The target is a D-alanyl-D-alanine dipeptidase from Actinomadura, possibly a single domain of the full protein. The site is a largely hydrophobic surface of loops, a helical segment and strands, bordered by arginines, and the binder is a helical minibinder of 86 residues. All structures and binding outcomes here are computed predictions, with nothing measured in an assay.

Target sequence: MRWLIDCTEIAIPELPGLPPLPLPPAPGRSGPPLPAVAEASVPLVELDGRIATFPVYSWLGFDTAPRRALARLDVAERLLRAQRRLPADFDLIVIDAWRPLPFQSELLDHYRRTGEADPAGFVADPDDVHQVPPHVTGGAVDLTLGWRGAPLGLGTDFDAFVPAAATAAFETDGGDHRVRNLRRLLGRVLAEEGFVPDPLEWWHWSYGDQWWAARTGAPAALFGAVTHPDG

Starting binder: MSEFEKVFEEFMKAVKKVDFSDTEKLQKLYKDLKKKFKKLKSGKKKINLNPDFFYEINKKLKDNDEFKEFSMEVIRLYFKYQAENR

Modelled complex:
């Protein structure tokens, strides 16, 4: 299945030179346990009507997926501010946001069944006792840039579990400069609002979850699991 | 409702009247939809697809992956034409 419009196949005006993507240091692979959660009790809100959505998982028809994109209020407000920093004709388009635990499980099982590469490192295991999956917290979103409403593929499609999907993959010379500049644009407006990226997935950004806390040096995560959207 | 959503909804109504084993009728409906999307003029309205619309399409056509894939290709083509003609 193909979802996003390849940004190299659409006439997007040349962006001015952008500085390298501001990535926080990656934590070590066998570092200490993730920071504890000090739940801030921020409610989930609908993103529809605030930020455009492209609901891939509704198209695929997961029984457990929410019918509306939901995120923590802090996340929604930060996304709106990030969107206002974008140049004319760009907006944010959210592909996925809060996931109930049953949906996280169903999604992991789906990728295991379809023979997609080992989902470890791409899809968090909800049975892992060492972490709360980022999307389950309401702190993480999958998103891209929209150009005049078209949801853009920035060097890969959505959920392409390949090396080119790594957030810094186009920071090296030899990659397409158009992809590099658009990933830098997306990452800059999100990083300025306190989001951190997943290192393997250029579309995945989070605020307030355990990985965010580890990568920013915050003493605790702000958001734990949300089991009911009416929190 | 956008012109895109209206055209797609009419297509889905026509598909309800077709036996999914009749591949010739399904292919004709896809070609007609593709022509309609290519003829839609660029507008300044945002394209914001309703999640219920996507869910209902999937629910109706869950046993027809080829149709779902082709329908998404038509949606992607429409997005591209809208962006290029705005």

At the start, the binder's third helix lies against target F54, P55, W59 and R67, while its fourth runs from the target's N-terminal residues across W59 toward P151. Target residues are always labelled as such, and all others belong to the binder. Each candidate is built on the best design so far and compared with it.

The first candidate is D52Y/K68L. D52 forms salt bridges with target R67 and R68, while K68 only grazes target M1, W59 and L60. With these substitutions, predicted affinity falls steeply, and neither is kept. The binder can no longer be placed reliably. Losing the acid opposite the arginines is a plausible cause, but the two changes cannot be separated.

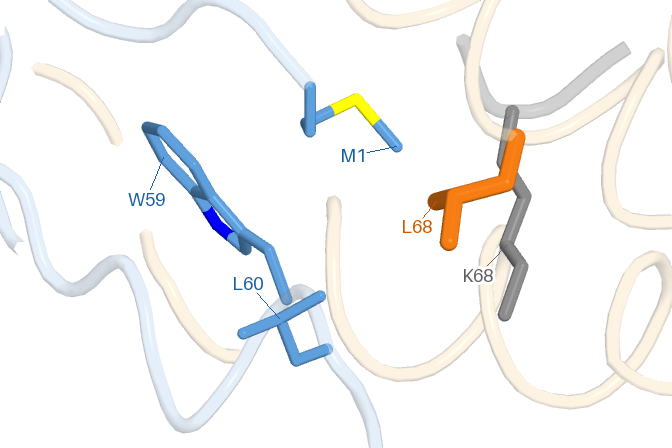
K68L is shown with the old side chain in gray, the new one in orange, and target M1, W59 and L60 in blue. Here and below, any dashes link polar atoms that lie close in one sampled model; the text goes by what most predictions agree on, which may be fewer bonds.

R76F replaces an arginine that lies against target R2, W3 and I5 and hydrogen bonds to the backbone of target W3 and L4. The substitution is predicted to make the binder bind worse and is dropped. Phenylalanine covers the same stretch but cannot donate those hydrogen bonds, and the salt bridge from E73 to target R2 also goes. These losses probably outweigh removing a positive charge beside target R2.

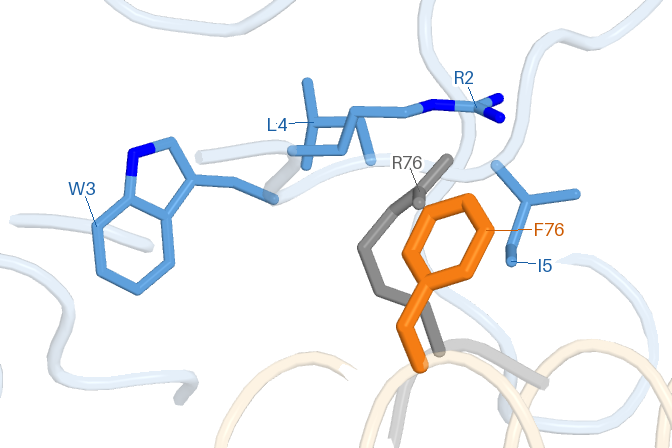
R76F is shown with target R2, W3, L4 and I5.

L49W/N58M changes a loop leucine that brushes target T53 and an asparagine resting on target W59. Following these substitutions, weaker binding is expected, so the starting design stays. W49 reaches target F54 and W59 and hydrogen bonds to the backbone of target T53, while M58 stays on target W59. However, D52 loses target R68 and R76 loses its bond to target W3, so the added bulk may come at the expense of existing polar contacts.

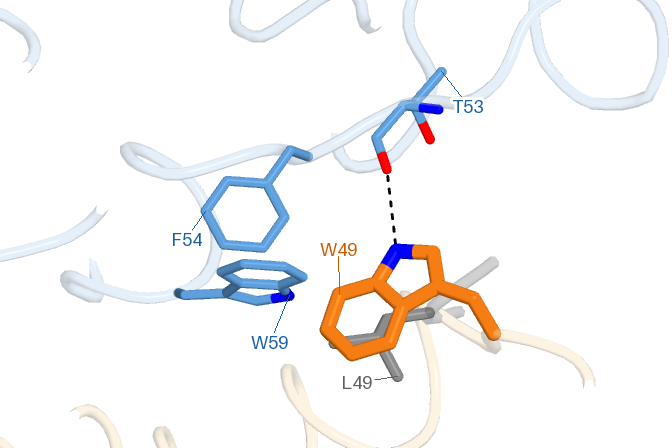
L49W is shown with target T53, F54 and W59.

F70L alters a fourth-helix residue with no steady target contact. When it is modeled, the complex is about as stable as before, and it is not adopted. Leucine stays off the target too. The salt bridge from E73 to target R2 and the bond from R76 to target W3 disappear, suggesting that neither is essential.

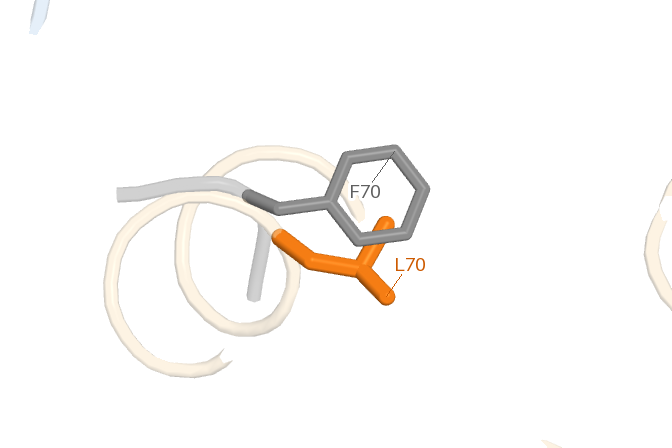
F70L is shown with no target residue close enough to draw.

R86W changes the C-terminal residue, which leans on target R148 and hydrogen bonds with it. Its predicted effect on binding is neutral, and R86 stays. Tryptophan still lies on target R148 and bonds to target D89, while Q82 picks up the backbone of target R148. This looks like an even exchange of contacts.

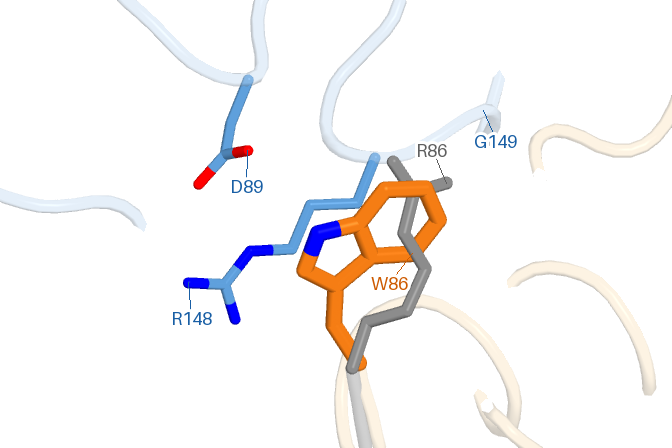
R86W is shown with target D89, R148 and G149.

E24P places proline in the second helix, where the glutamate has no steady target contact. The binder bearing it is predicted to outperform the starting design by a wide margin and becomes the best design so far. P24 does not engage the target either, but the pose shifts. Y55 gains target S58 and W59 and K68 settles on target L60, while P51 leaves target P55, D52 leaves target R68 and binder F54 leaves target W59. Proline's restricted backbone may adjust how the helices sit, though the contacts alone do not explain the gain.

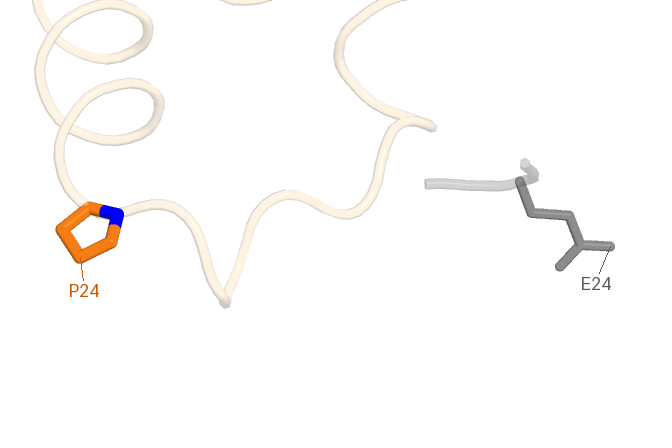
E24P is shown with the old binder laid onto the new pose and no target residue close enough to draw.

K80Y replaces a lysine that rests on target I5 and hydrogen bonds to the backbone of target E9. With this substitution, affinity will probably drop sharply, and it is discarded. Tyrosine lies on target I10 instead, and at the other end of the interface P51 and Y55 lose target W59. The ring seems unable to reproduce lysine's pairing of a slender nonpolar chain with a charged tip.

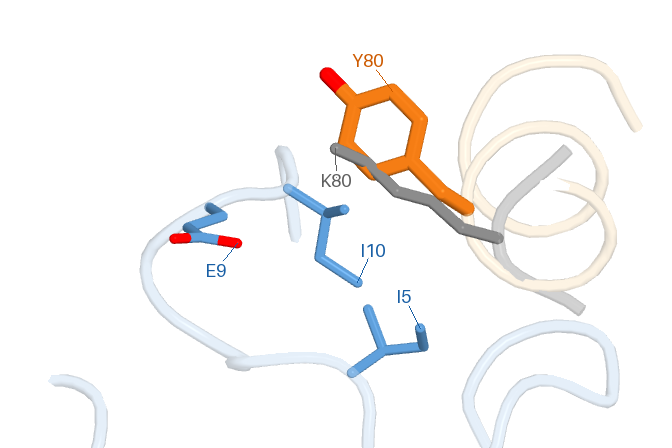
K80Y is shown with target I5, E9 and I10.

K80E reverses the charge of that same lysine beside target I5 and E9. It is predicted to make the binder bind worse, so K80 remains. Glutamate only skims target I5, E9 and I10, and N58 loses a hydrogen bond to the backbone of target W59. A shorter, acidic side chain is probably a poor neighbor for target E9.

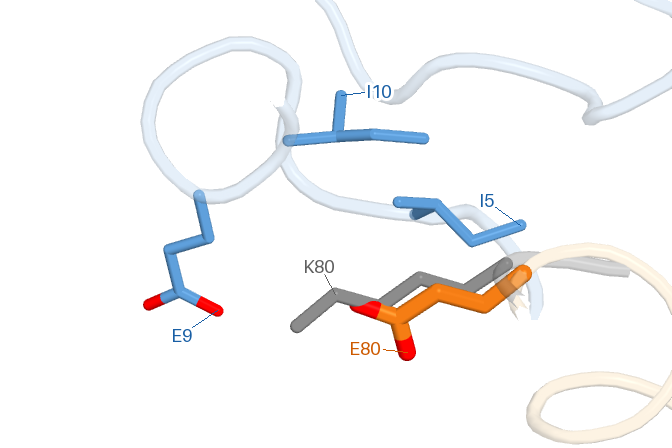
K80E is shown with target I5, E9 and I10.

E84V changes a glutamate in marginal contact with target I10. Following the substitution, the target is expected to be bound about as well as before, and it is not carried forward. Valine makes no steady contact, so this position is probably too peripheral for a small hydrophobic group to help.

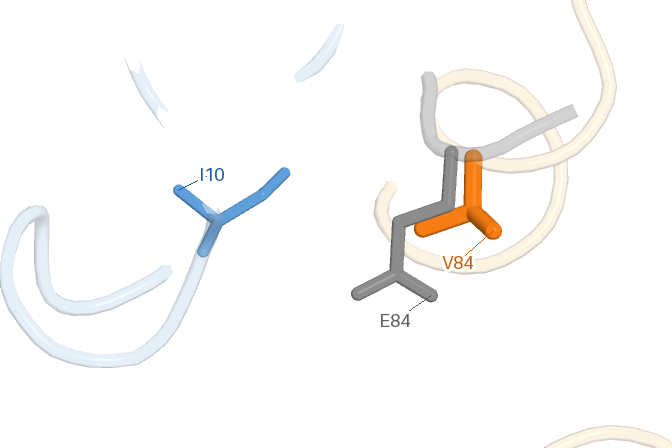
E84V is shown with target I10.

Y55R replaces a tyrosine lying against target S58, W59 and R67. When it is modeled, the complex is stabilized, and this becomes the best design so far. Arginine keeps target S58 and R67 but gives up target W59, and K59 now reaches target G61, while some fourth-helix contacts lapse. Arginines can stack despite their like charges, and nearby D52 may offset the repulsion, but the contacts give no clear reason for the gain.

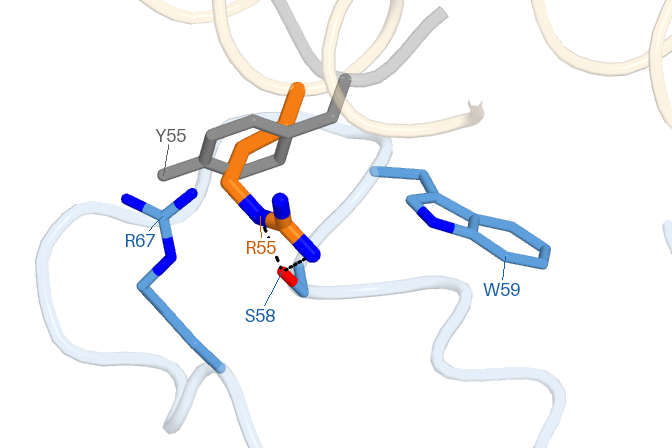
Y55R is shown with target S58, W59 and R67.

P51F/E73D changes a proline resting on target W59 and a glutamate that now only brushes target R2. The predicted effect on binding is favorable, and both substitutions join the best design so far. F51 stays on target W59, D73 has no steady contact, and M72 regains target F54 while leaving target M1. A broader aromatic surface against the tryptophan is an attractive explanation, although the pair does not isolate it.

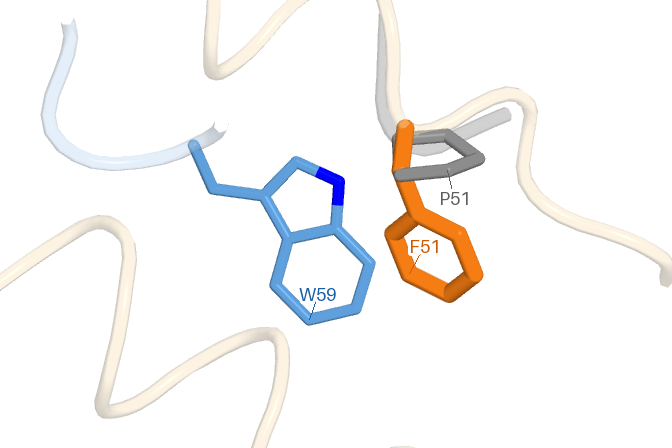
P51F is shown with target W59.

R55G/A83R alters the arginine against target S58 and R67 and an alanine tucked against target W147 and R148. The binder bearing both is predicted to fall far short of the best design so far and is set aside. No reliable pose emerges. Glycine removes a contacting side chain and may loosen the helix, while arginine may crowd a snug spot beside another positive charge. Either could be responsible.

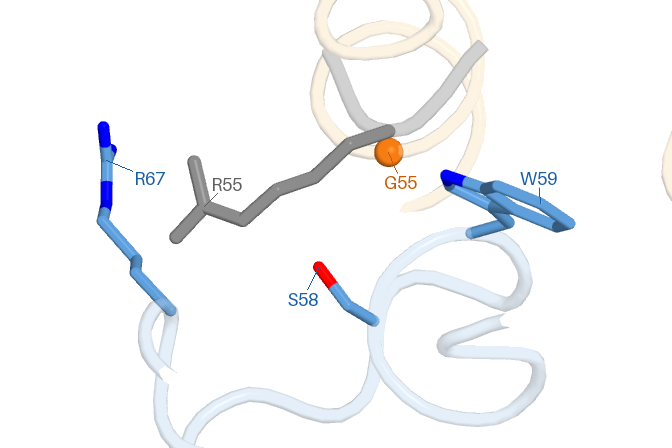
R55G is shown with target S58, W59 and R67.

E84K reverses the charge of the glutamate that grazes target I10. With this substitution, affinity will probably stay put, and E84 is retained. Like valine, lysine finds no steady partner here, which suggests that charge matters little at this edge.

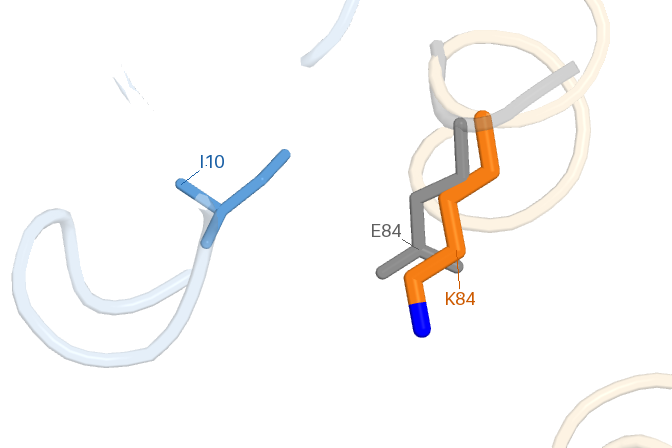
E84K is shown with target I10.

K60Y changes a third-helix lysine with no steady target contact. It is predicted to make no real difference to binding and is not kept. Tyrosine also stays clear of the target, so its ring presumably has nothing to add.

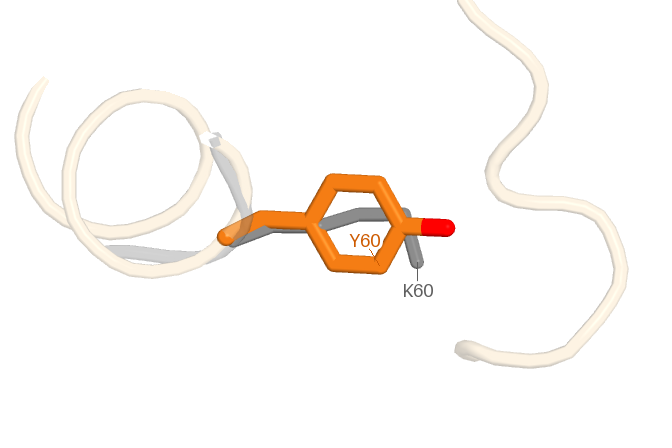
K60Y is shown with no target residue close enough to draw.

K68G removes a side chain that lies on target L60. Following the substitution, binding is expected to match that of the best design so far, which stays unchanged. Glycine hardly reaches target L60, but E69 gains a salt bridge to target R2 and a hydrogen bond to target W3, and K62 pairs with target D63. These may compensate, or the lysine's contact may simply be worth little.

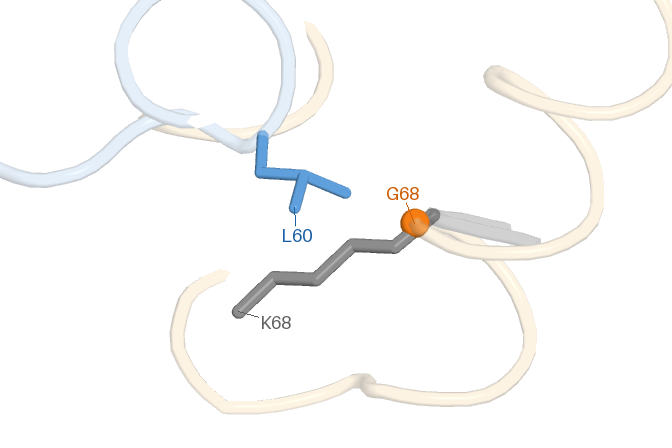
K68G is shown with target L60.

K28E/D63K swaps charges at a second-helix position and a loop position, neither in steady contact with the target. When the pair is modeled, the complex is essentially unaffected, and neither is adopted. Both new residues remain off the interface. K62 gains a salt bridge to target D63, apparently with little net benefit.

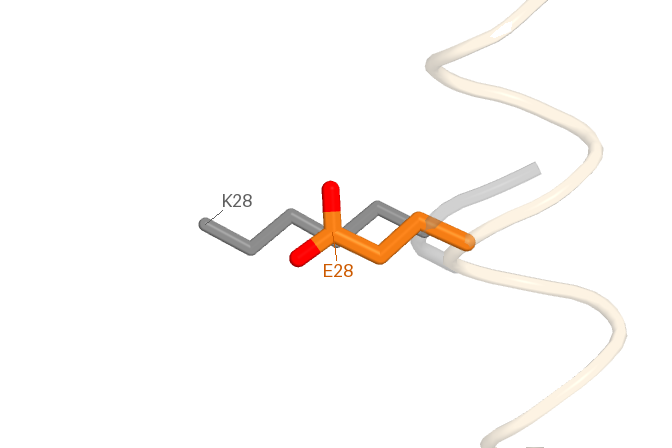
K28E is shown with no target residue close enough to draw.

K80L replaces the lysine that, in the current design, rests on target I5. The predicted effect on binding is strongly unfavorable, and K80 stays. Leucine only grazes target I5 and I10, and the pose shifts, pulling R55, N58 and K59 off target S58, L60 and G61, respectively. Together with the tyrosine and glutamate results, this suggests that the position needs lysine's reach, its positive charge, or both.

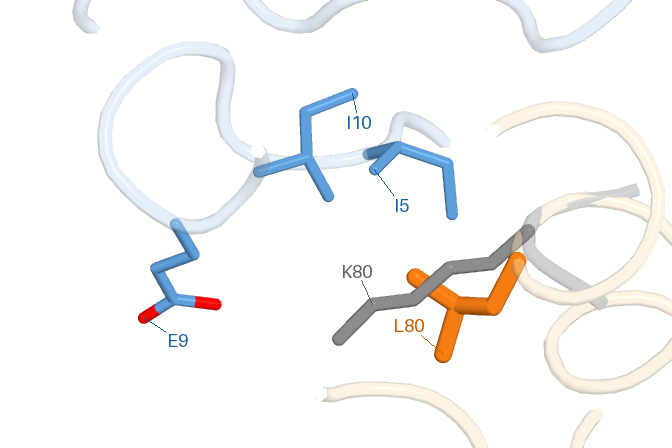
K80L is shown with target I5, E9 and I10.

F51P/R55Y restores two starting residues, replacing the phenylalanine on target W59 and the arginine on target S58 and R67. The binder bearing them is predicted to underperform the best design so far and is not kept. P51 still touches target W59, while Y55 lies on target G61 and R67. Since D73 is still present, the result supports the value of F51 and R55 as a pair without dividing the credit.

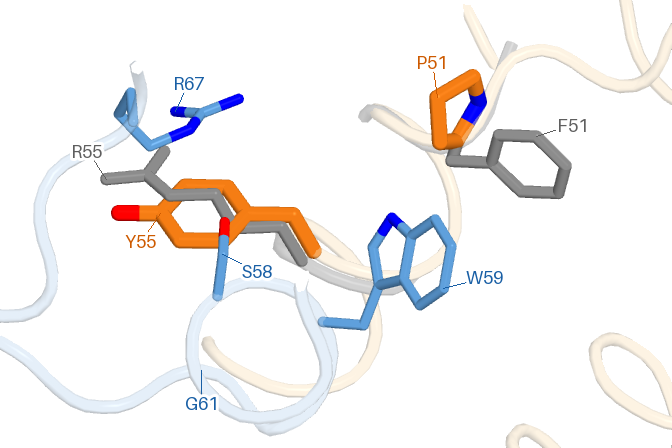
R55Y and F51P are shown with target S58, W59, G61 and R67.

The best design overall carries E24P/P51F/Y55R/E73D. It has a confidently modeled interface and is predicted to bind far better than the starting design.

Final binder: MSEFEKVFEEFMKAVKKVDFSDTPKLQKLYKDLKKKFKKLKSGKKKINLNFDFFREINKKLKDNDEFKEFSMDVIRLYFKYQAENR

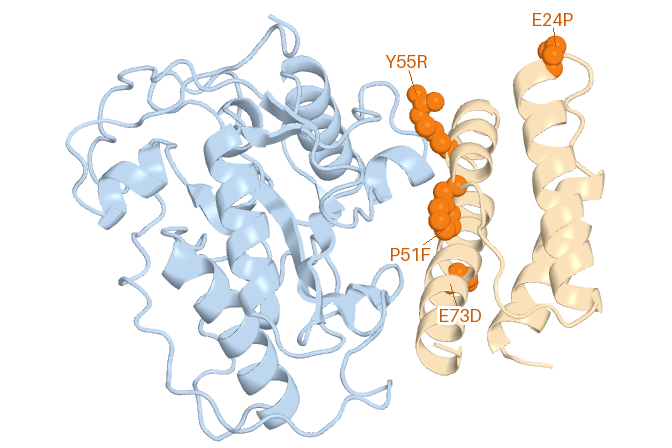
The whole final complex is shown with the target in pale blue, the binder in pale orange, and the side chains that differ from the start as orange spheres.

The predictions favor a binder that covers the hydrophobic patch around target F54 and W59 with nonpolar side chains, here F51, M72, I75 and F79, with N58 hydrogen bonding to the backbone of target W59. Beside target R67, they favor arginine over tyrosine at position 55, and the favored designs all keep the D52 salt bridge. Along the target's N-terminal stretch they favor long, basic side chains: R76 across target R2 to I5, and K80 on target I5. A small A83 fits against target W147 and R148, although it was never varied alone. Proline at position 24 brings a large predicted gain from outside the interface.

The changes to avoid are tyrosine, glutamate or leucine at position 80 and phenylalanine at position 76. The pairs D52Y/K68L and R55G/A83R abolish a reliable pose, and L49W/N58M weakens predicted binding despite its new contacts. Positions 28, 60, 63, 68, 70, 84 and 86 tolerate the substitutions that were neutral above, but none of these offers a predicted gain.